The target was a C_GCAxxG_C_C family protein.

Target sequence: MSTISQKLYDTAFKYEENNGGCCQCVLGSVKTNLGNISDNLFQAATAMAGGVAASGNTCGACTGAILALGAFKGRDWENFSTSEGNDIKNEMTMVSRKILERFENEFGSFKCSEIQEKLLGKSYKMYVPEEKAAFLEAGGHGPDGCTRVVALAAKWVGEILEEEGLMK

Starting nanobody (VHH), numbered sequentially along the chain: QVQLVESGGGLVQAGGSLRLSCAASRSTSSINSMGWYRQAPGKQRELVADIKINGITLYADSVKGRFTIARDNAKNTAYLQMNSLKPEDTAVYYCNALVKTTYYEELWGQGTQVTVSS

All structures and binding outcomes described here were predicted by computation, and none rests on an affinity measurement.

## Design 1: positions 58, 102, 103 and 106

The binder received p.Leu58Ile in CDR2 and p.Thr102Gly, p.Tyr103Glu and p.Glu106Leu in CDR3. Together they were expected to enhance affinity, and this design became the running best.

Leu58 had packed against target Asp10 and Lys14, whereas Ile58 lay against Thr11, Lys14 and Tyr15. Thr102 had only grazed target Lys168, and Gly102, like either residue at 103, made no lasting contact. Glu106 had hydrogen-bonded to target Thr3 and formed a salt bridge with Lys7; Leu106 offered only nonpolar packing, against Thr3 and Ile4.

Target Lys7 gained a salt bridge to binder Asp50 and a hydrogen bond to binder Ser33. Binder Tyr37 left target Thr3 and Lys7 to bond with Asp10, and binder Asn54 lost its bond to target Tyr15. No single substitution could be credited with the gain.

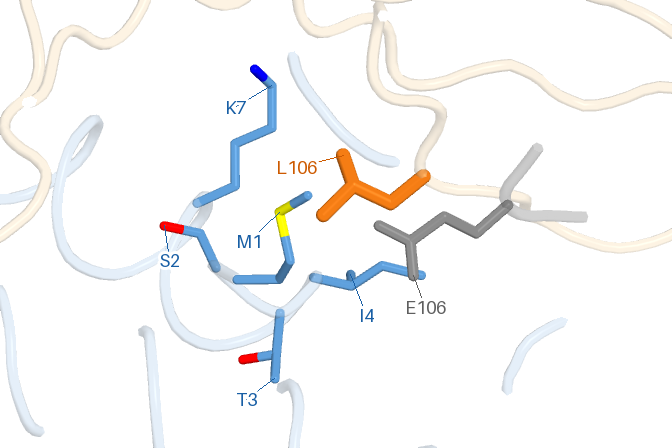
The p.Glu106Leu site near target Thr3, Ile4 and Lys7, with the old side chain in gray, the new one in orange and target residues in blue. Only one of the repeated predictions is pictured each time, with dashes for its possible hydrogen bonds; the text goes by what most predictions agree on, which may be fewer bonds.

## Design 2: position 106

With p.Leu106Thr in CDR3, predicted binding was much weaker. Threonine still touched target Thr3 and Ile4, but it is shorter, more polar and branched next to the backbone, so it may have covered them less well. Nearby, binder Trp108 shifted from target Met1 to Thr3, while farther away binder Ile58 lost contact with target Tyr15.

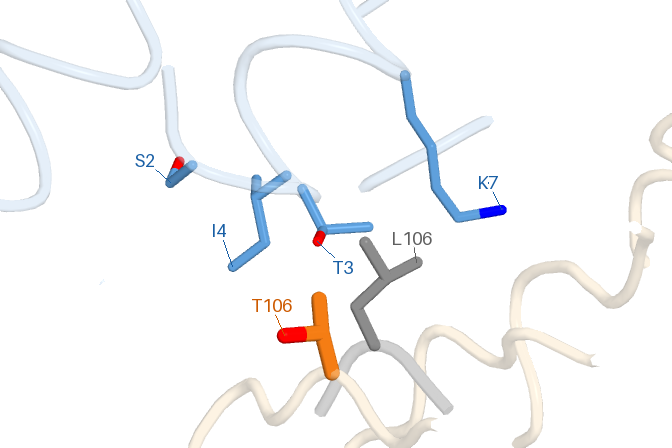
Binder p.Leu106Thr beside target Thr3, Ile4 and Lys7.

## Design 3: position 101

The CDR3 substitution p.Thr101Val was computed to be roughly neutral and was not kept. Neither side chain engaged the target consistently, which probably explains why exchanging a hydroxyl for a methyl group mattered little.

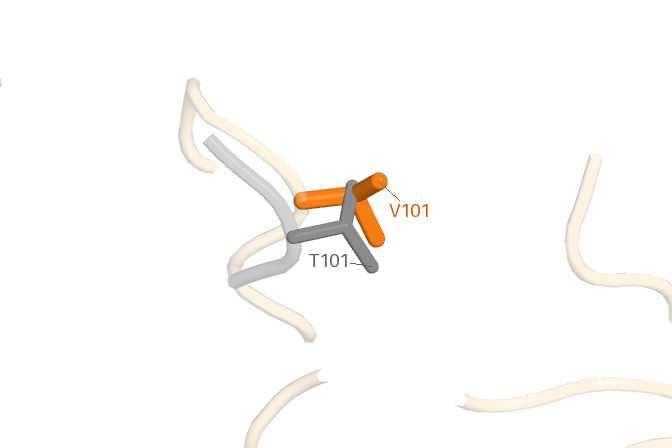
Binder p.Thr101Val, with no target residue near enough to be shown.

## Design 4: position 52

In CDR2, p.Lys52Thr was expected to reduce affinity sharply. Lys52 had hydrogen-bonded to target Thr11 and Asn33 and packed against Thr11 and Thr32, although its positive charge lay close to that of target Lys7. Threonine retained only the Thr32 contact, and binder Trp108 lost touch with target Met1. Removing the like charge thus brought no net benefit here. The branched side chain may have fitted poorly, but the contacts did not establish the cause.

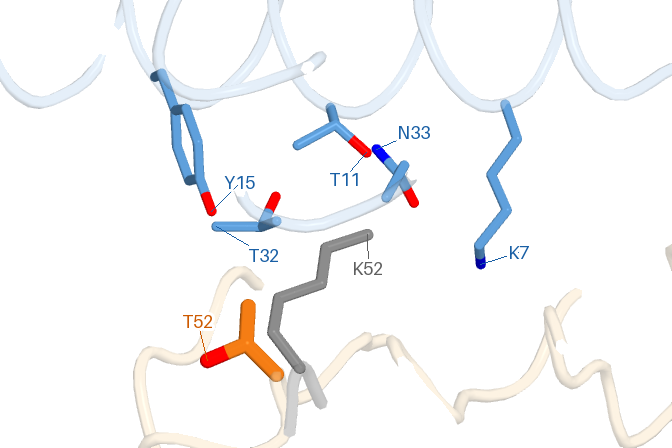
Binder p.Lys52Thr among target Lys7, Thr11, Thr32 and Asn33.

## Design 5: position 98

The design carrying p.Leu98His in CDR3 was expected to be a much weaker binder. Leu98 had nestled against target Ile4, Lys7 and Asn33, whereas the histidine variant could not be placed reliably on the target. A flat, polar ring was plausibly a poor replacement for an aliphatic side chain beside Ile4.

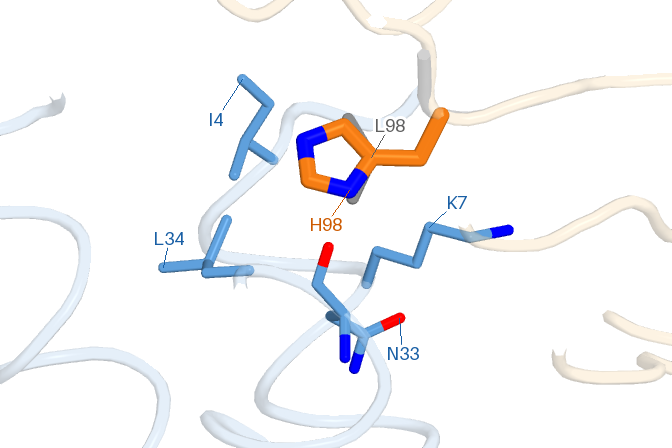
Binder p.Leu98His laid onto the earlier design's pose, near target Ile4, Lys7, Asn33 and Leu34.

## Design 6: position 33

Introducing p.Ser33Gln into CDR1 was computed to be highly unfavorable. The small serine hydroxyl had hydrogen-bonded to target Lys7, and with glutamine the binding arrangement became uncertain. Glutamine can also accept a hydrogen bond, so its greater length was a likelier problem than its polarity.

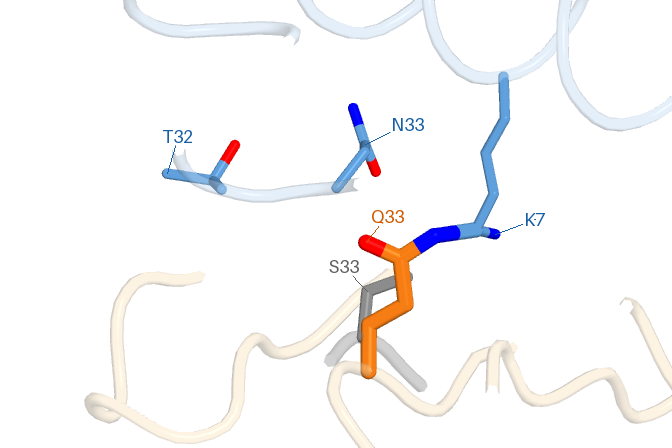
Binder p.Ser33Gln near target Lys7, Thr32 and Asn33.

## Design 7: position 52

Predicted binding was far weaker after p.Lys52Leu in CDR2. No dependable model of the complex emerged, so leucine's contacts could not be compared with those of lysine at target Thr11, Thr32 and Asn33. Taken with the threonine design, this suggested that branched side chains suited the site poorly, whether polar or not.

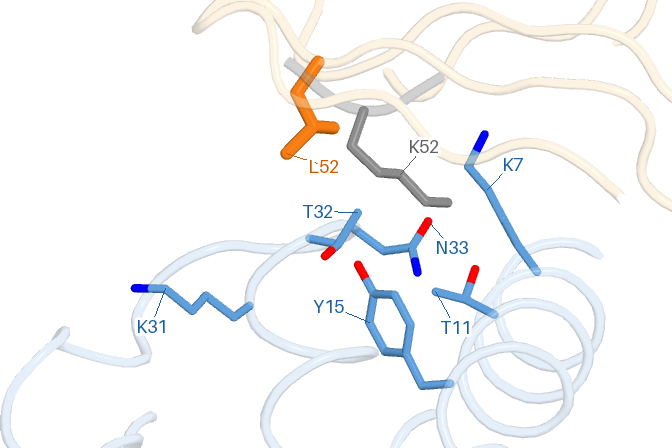
Binder p.Lys52Leu with target Lys7, Thr11, Tyr15, Thr32 and Asn33.

## Design 8: position 98

A large reduction in affinity was expected from p.Leu98Arg in CDR3. As with histidine, the binder had no well-defined placement. Arginine would have put a long, positively charged side chain where leucine had packed against target Ile4 and Lys7, possibly adding repulsion to the loss of nonpolar fit.

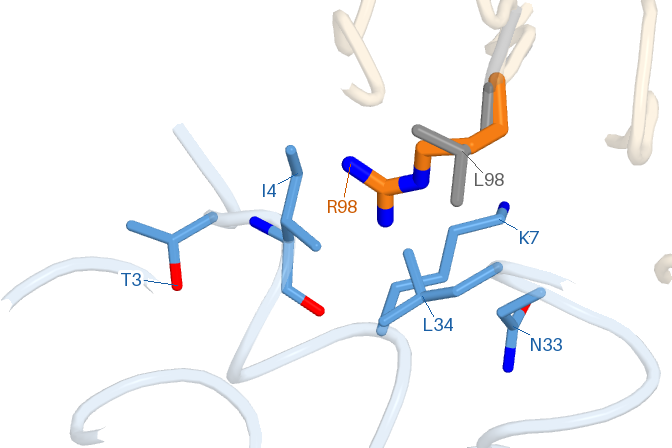
Binder p.Leu98Arg superimposed on the earlier design's pose, with target Ile4, Lys7, Asn33 and Leu34.

## Design 9: position 56

The CDR2 substitution p.Ile56Lys was computed to be strongly unfavorable. Ile56 had rested against target Tyr15, while the lysine variant gave no trustworthy binding geometry. A compact hydrophobic group probably suited that aromatic side chain better than a flexible, charged one.

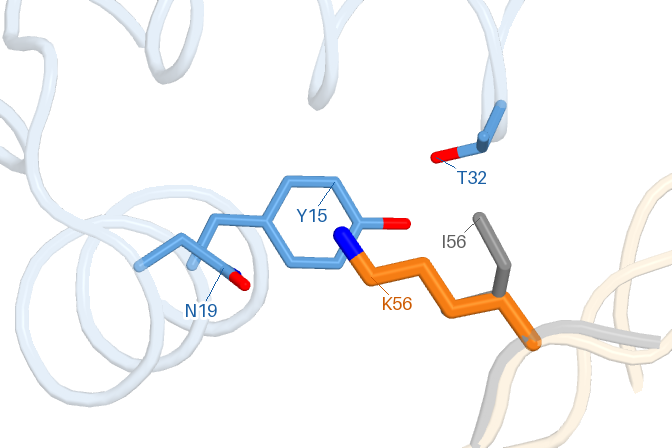
Binder p.Ile56Lys overlaid on the earlier design's pose, near target Tyr15, Asn19 and Thr32.

## Design 10: position 58

Restoring the original CDR2 residue through p.Ile58Leu left predicted binding essentially unchanged, and the running best kept isoleucine. Both isomers packed against target Thr11, Lys14 and Tyr15, so this helical surface appeared to accept either shape. The result also suggested that the gain in design 1 had not depended on Ile58.

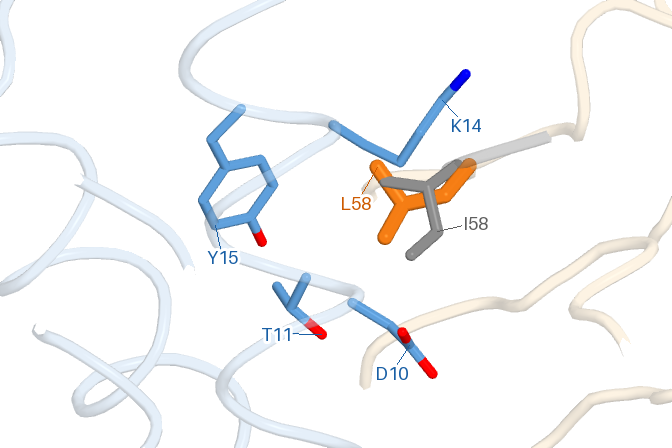
Binder p.Ile58Leu against target Asp10, Thr11, Lys14 and Tyr15.

## Design 11: positions 32, 58, 100 and 104

This design combined p.Asn32Gln in CDR1, p.Ile58Leu in CDR2, and p.Lys100Leu and p.Tyr104Phe in CDR3. It was expected to be a far weaker binder.

Gln32 still touched target Asn33 but lacked asparagine's hydrogen bond to that residue's backbone. Leu100 lost the bond that lysine had made to the backbone of target Lys168. Phe104 preserved packing against target Leu34, Met167 and Lys168 but, having no hydroxyl, gave up the bond to the Leu34 backbone. Leu58 kept the contacts of isoleucine and had been neutral alone. The other substitutions were therefore the likelier cause, although their effects could not be separated.

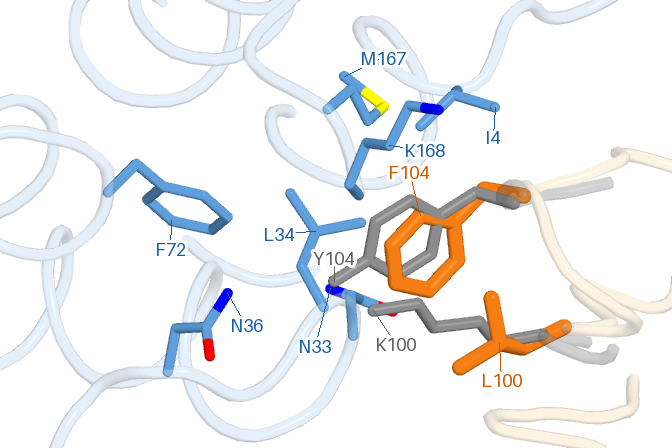
Binder p.Tyr104Phe and p.Lys100Leu near target Leu34, Phe72, Met167 and Lys168.

## Design 12: position 106

In CDR3, p.Leu106Asn was expected to reduce affinity greatly. Leucine had covered target Thr3 and Ile4, and with asparagine the complex could not be modelled with confidence. Because the two side chains are similar in outline, the result pointed to a preference for nonpolar character here.

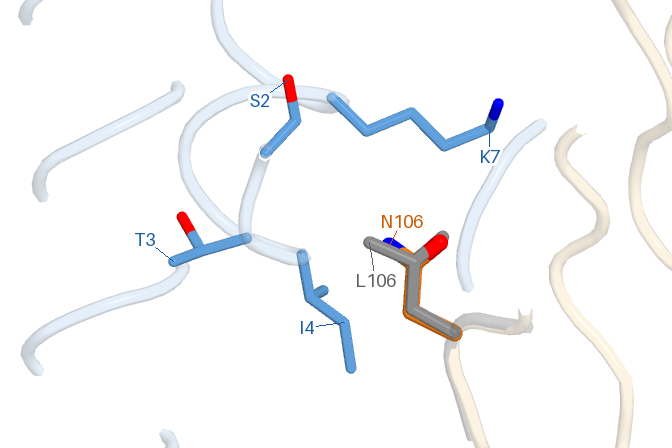
Binder p.Leu106Asn placed on the earlier design's pose, beside target Thr3, Ile4 and Lys7.

## Design 13: position 52

The CDR2 substitution p.Lys52Ala was computed to be favorable and was carried forward in the new running best. Alanine touched only target Thr32, giving up lysine's hydrogen bonds to Thr11 and Asn33 along with the like charge near Lys7. Binder Ser33 gained a backbone-to-backbone hydrogen bond with target Thr32 and a hydrogen bond to target Asn33. Binder Tyr104 exchanged packing on target Lys168 for Phe72, and binder Leu98 lost contact with target Lys7.

Charge removal alone could not explain the outcome, since threonine and leucine had also removed the charge. The small methyl group may have let neighboring CDR1 settle against the target in a way that branched side chains did not.

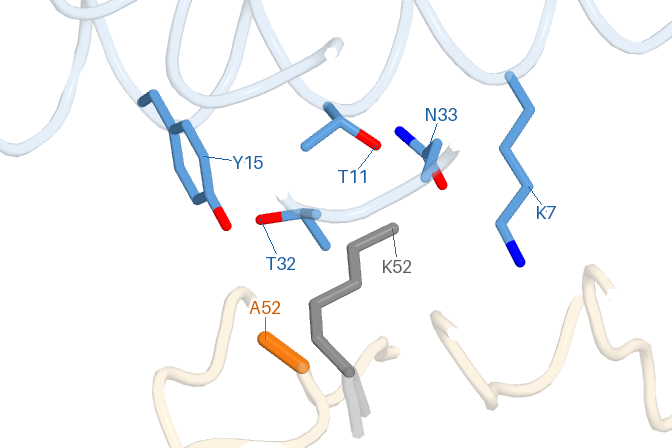
Binder p.Lys52Ala surrounded by target Lys7, Thr11, Thr32 and Asn33.

## Design 14: position 106

With p.Leu106Ile in CDR3, predicted binding was much weaker than for the running best. Isoleucine kept the contacts with target Thr3 and Ile4 and also reached Lys7, as did binder Leu98. However, binder Ser33 lost its backbone-to-backbone bond with target Thr32. Hydrophobicity alone appeared insufficient: isoleucine, like threonine, branches next to the backbone, and that shape may have shifted how the binder sat.

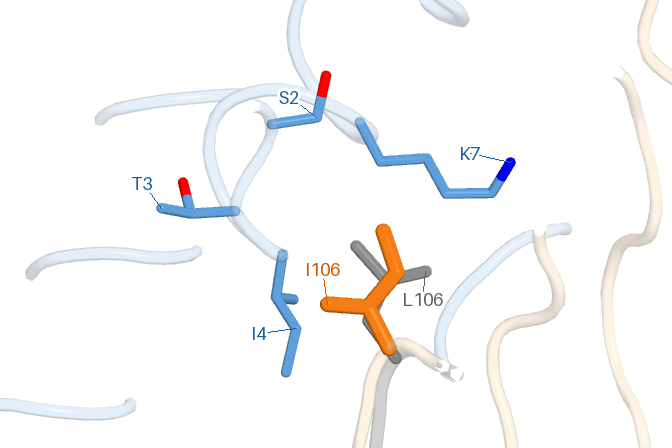
Binder p.Leu106Ile next to target Thr3, Ile4 and Lys7.

## Design 15: position 53

The design bearing p.Ile53Arg in CDR2 was expected to be a stronger binder and became the running best. Neither isoleucine nor arginine made persistent contact with the target. Elsewhere, binder Ser33 gained packing against target Asn33, and binder Trp108 lost its contact with target Met1. An indirect effect on the loops was possible, but the contacts did not explain the improvement.

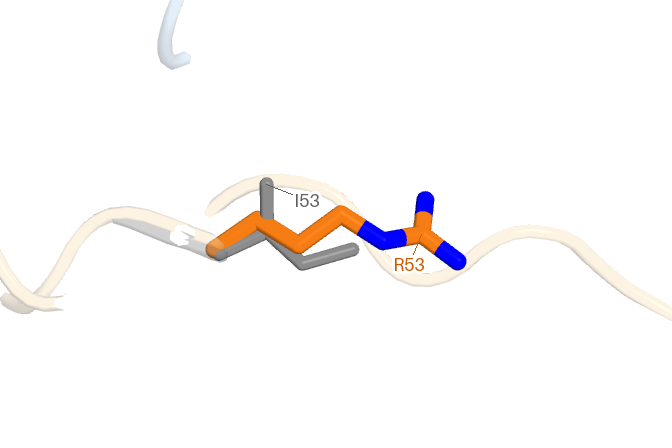
Binder p.Ile53Arg, with no target residue close enough to appear.

## Design 16: position 32

In CDR1, p.Asn32Tyr was computed to be about neutral and was not adopted. Asparagine had packed against target Asn33 and hydrogen-bonded to its backbone. Tyrosine lost that bond but spread across target Asn33, Leu34 and Gly35, so broader packing may have offset the loss.

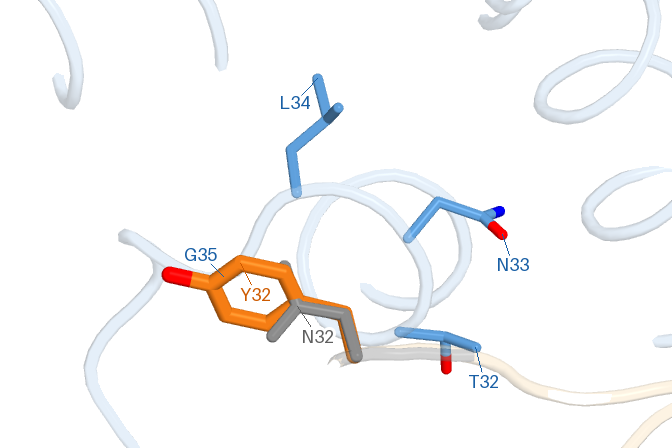
Binder p.Asn32Tyr alongside target Thr32, Asn33, Leu34 and Gly35.

## Best design and target preferences

Design 15 was the best overall, carrying p.Lys52Ala, p.Ile53Arg, p.Leu58Ile, p.Thr102Gly, p.Tyr103Glu and p.Glu106Leu. Its interface was modelled with confidence, and its predicted binding was far stronger than that of the starting nanobody.

Final sequence: QVQLVESGGGLVQAGGSLRLSCAASRSTSSINSMGWYRQAPGKQRELVADIARNGITIYADSVKGRFTIARDNAKNTAYLQMNSLKPEDTAVYYCNALVKTGEYELLWGQGTQVTVSS

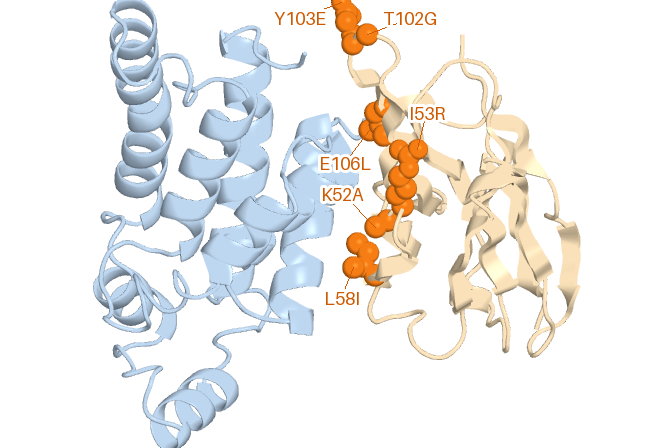
The whole final complex, with the target in pale blue, the binder in pale orange and side chains that differ from the start as orange spheres.

The predictions favored aliphatic binder side chains along the target's N-terminal region: Leu106 on Thr3 and Ile4, Leu98 on Ile4 and nearby Asn33 and Leu34, Ile56 on Tyr15, and isoleucine or leucine at 58 on Thr11, Lys14 and Tyr15. Polar partners met the charged target residues. Target Lys7 was held by binder Asp50, Ser33 and Asn96, target Asp10 by binder Tyr37, and target Lys14 by binder Asp61 and the backbone of Tyr59. Of these partners, only Ser33 was varied.

Beside target Thr32 and Asn33, the predictions favored small binder residues, serine at 33 and alanine at 52, while position 32 accepted asparagine or tyrosine. Binder Tyr104 and Lys100 bonded to the backbones of target Leu34 and Lys168, respectively, and Tyr104 also packed against the target's Phe72 and C-terminus, although neither binder residue was tested alone. Arginine was preferred at binder position 53 for reasons that remained unclear.

On these predictions, the binder substitutions to avoid were polar or charged residues at 56, 98 and 106, even the isomer isoleucine at 106, a longer side chain at 33, and branched side chains at 52.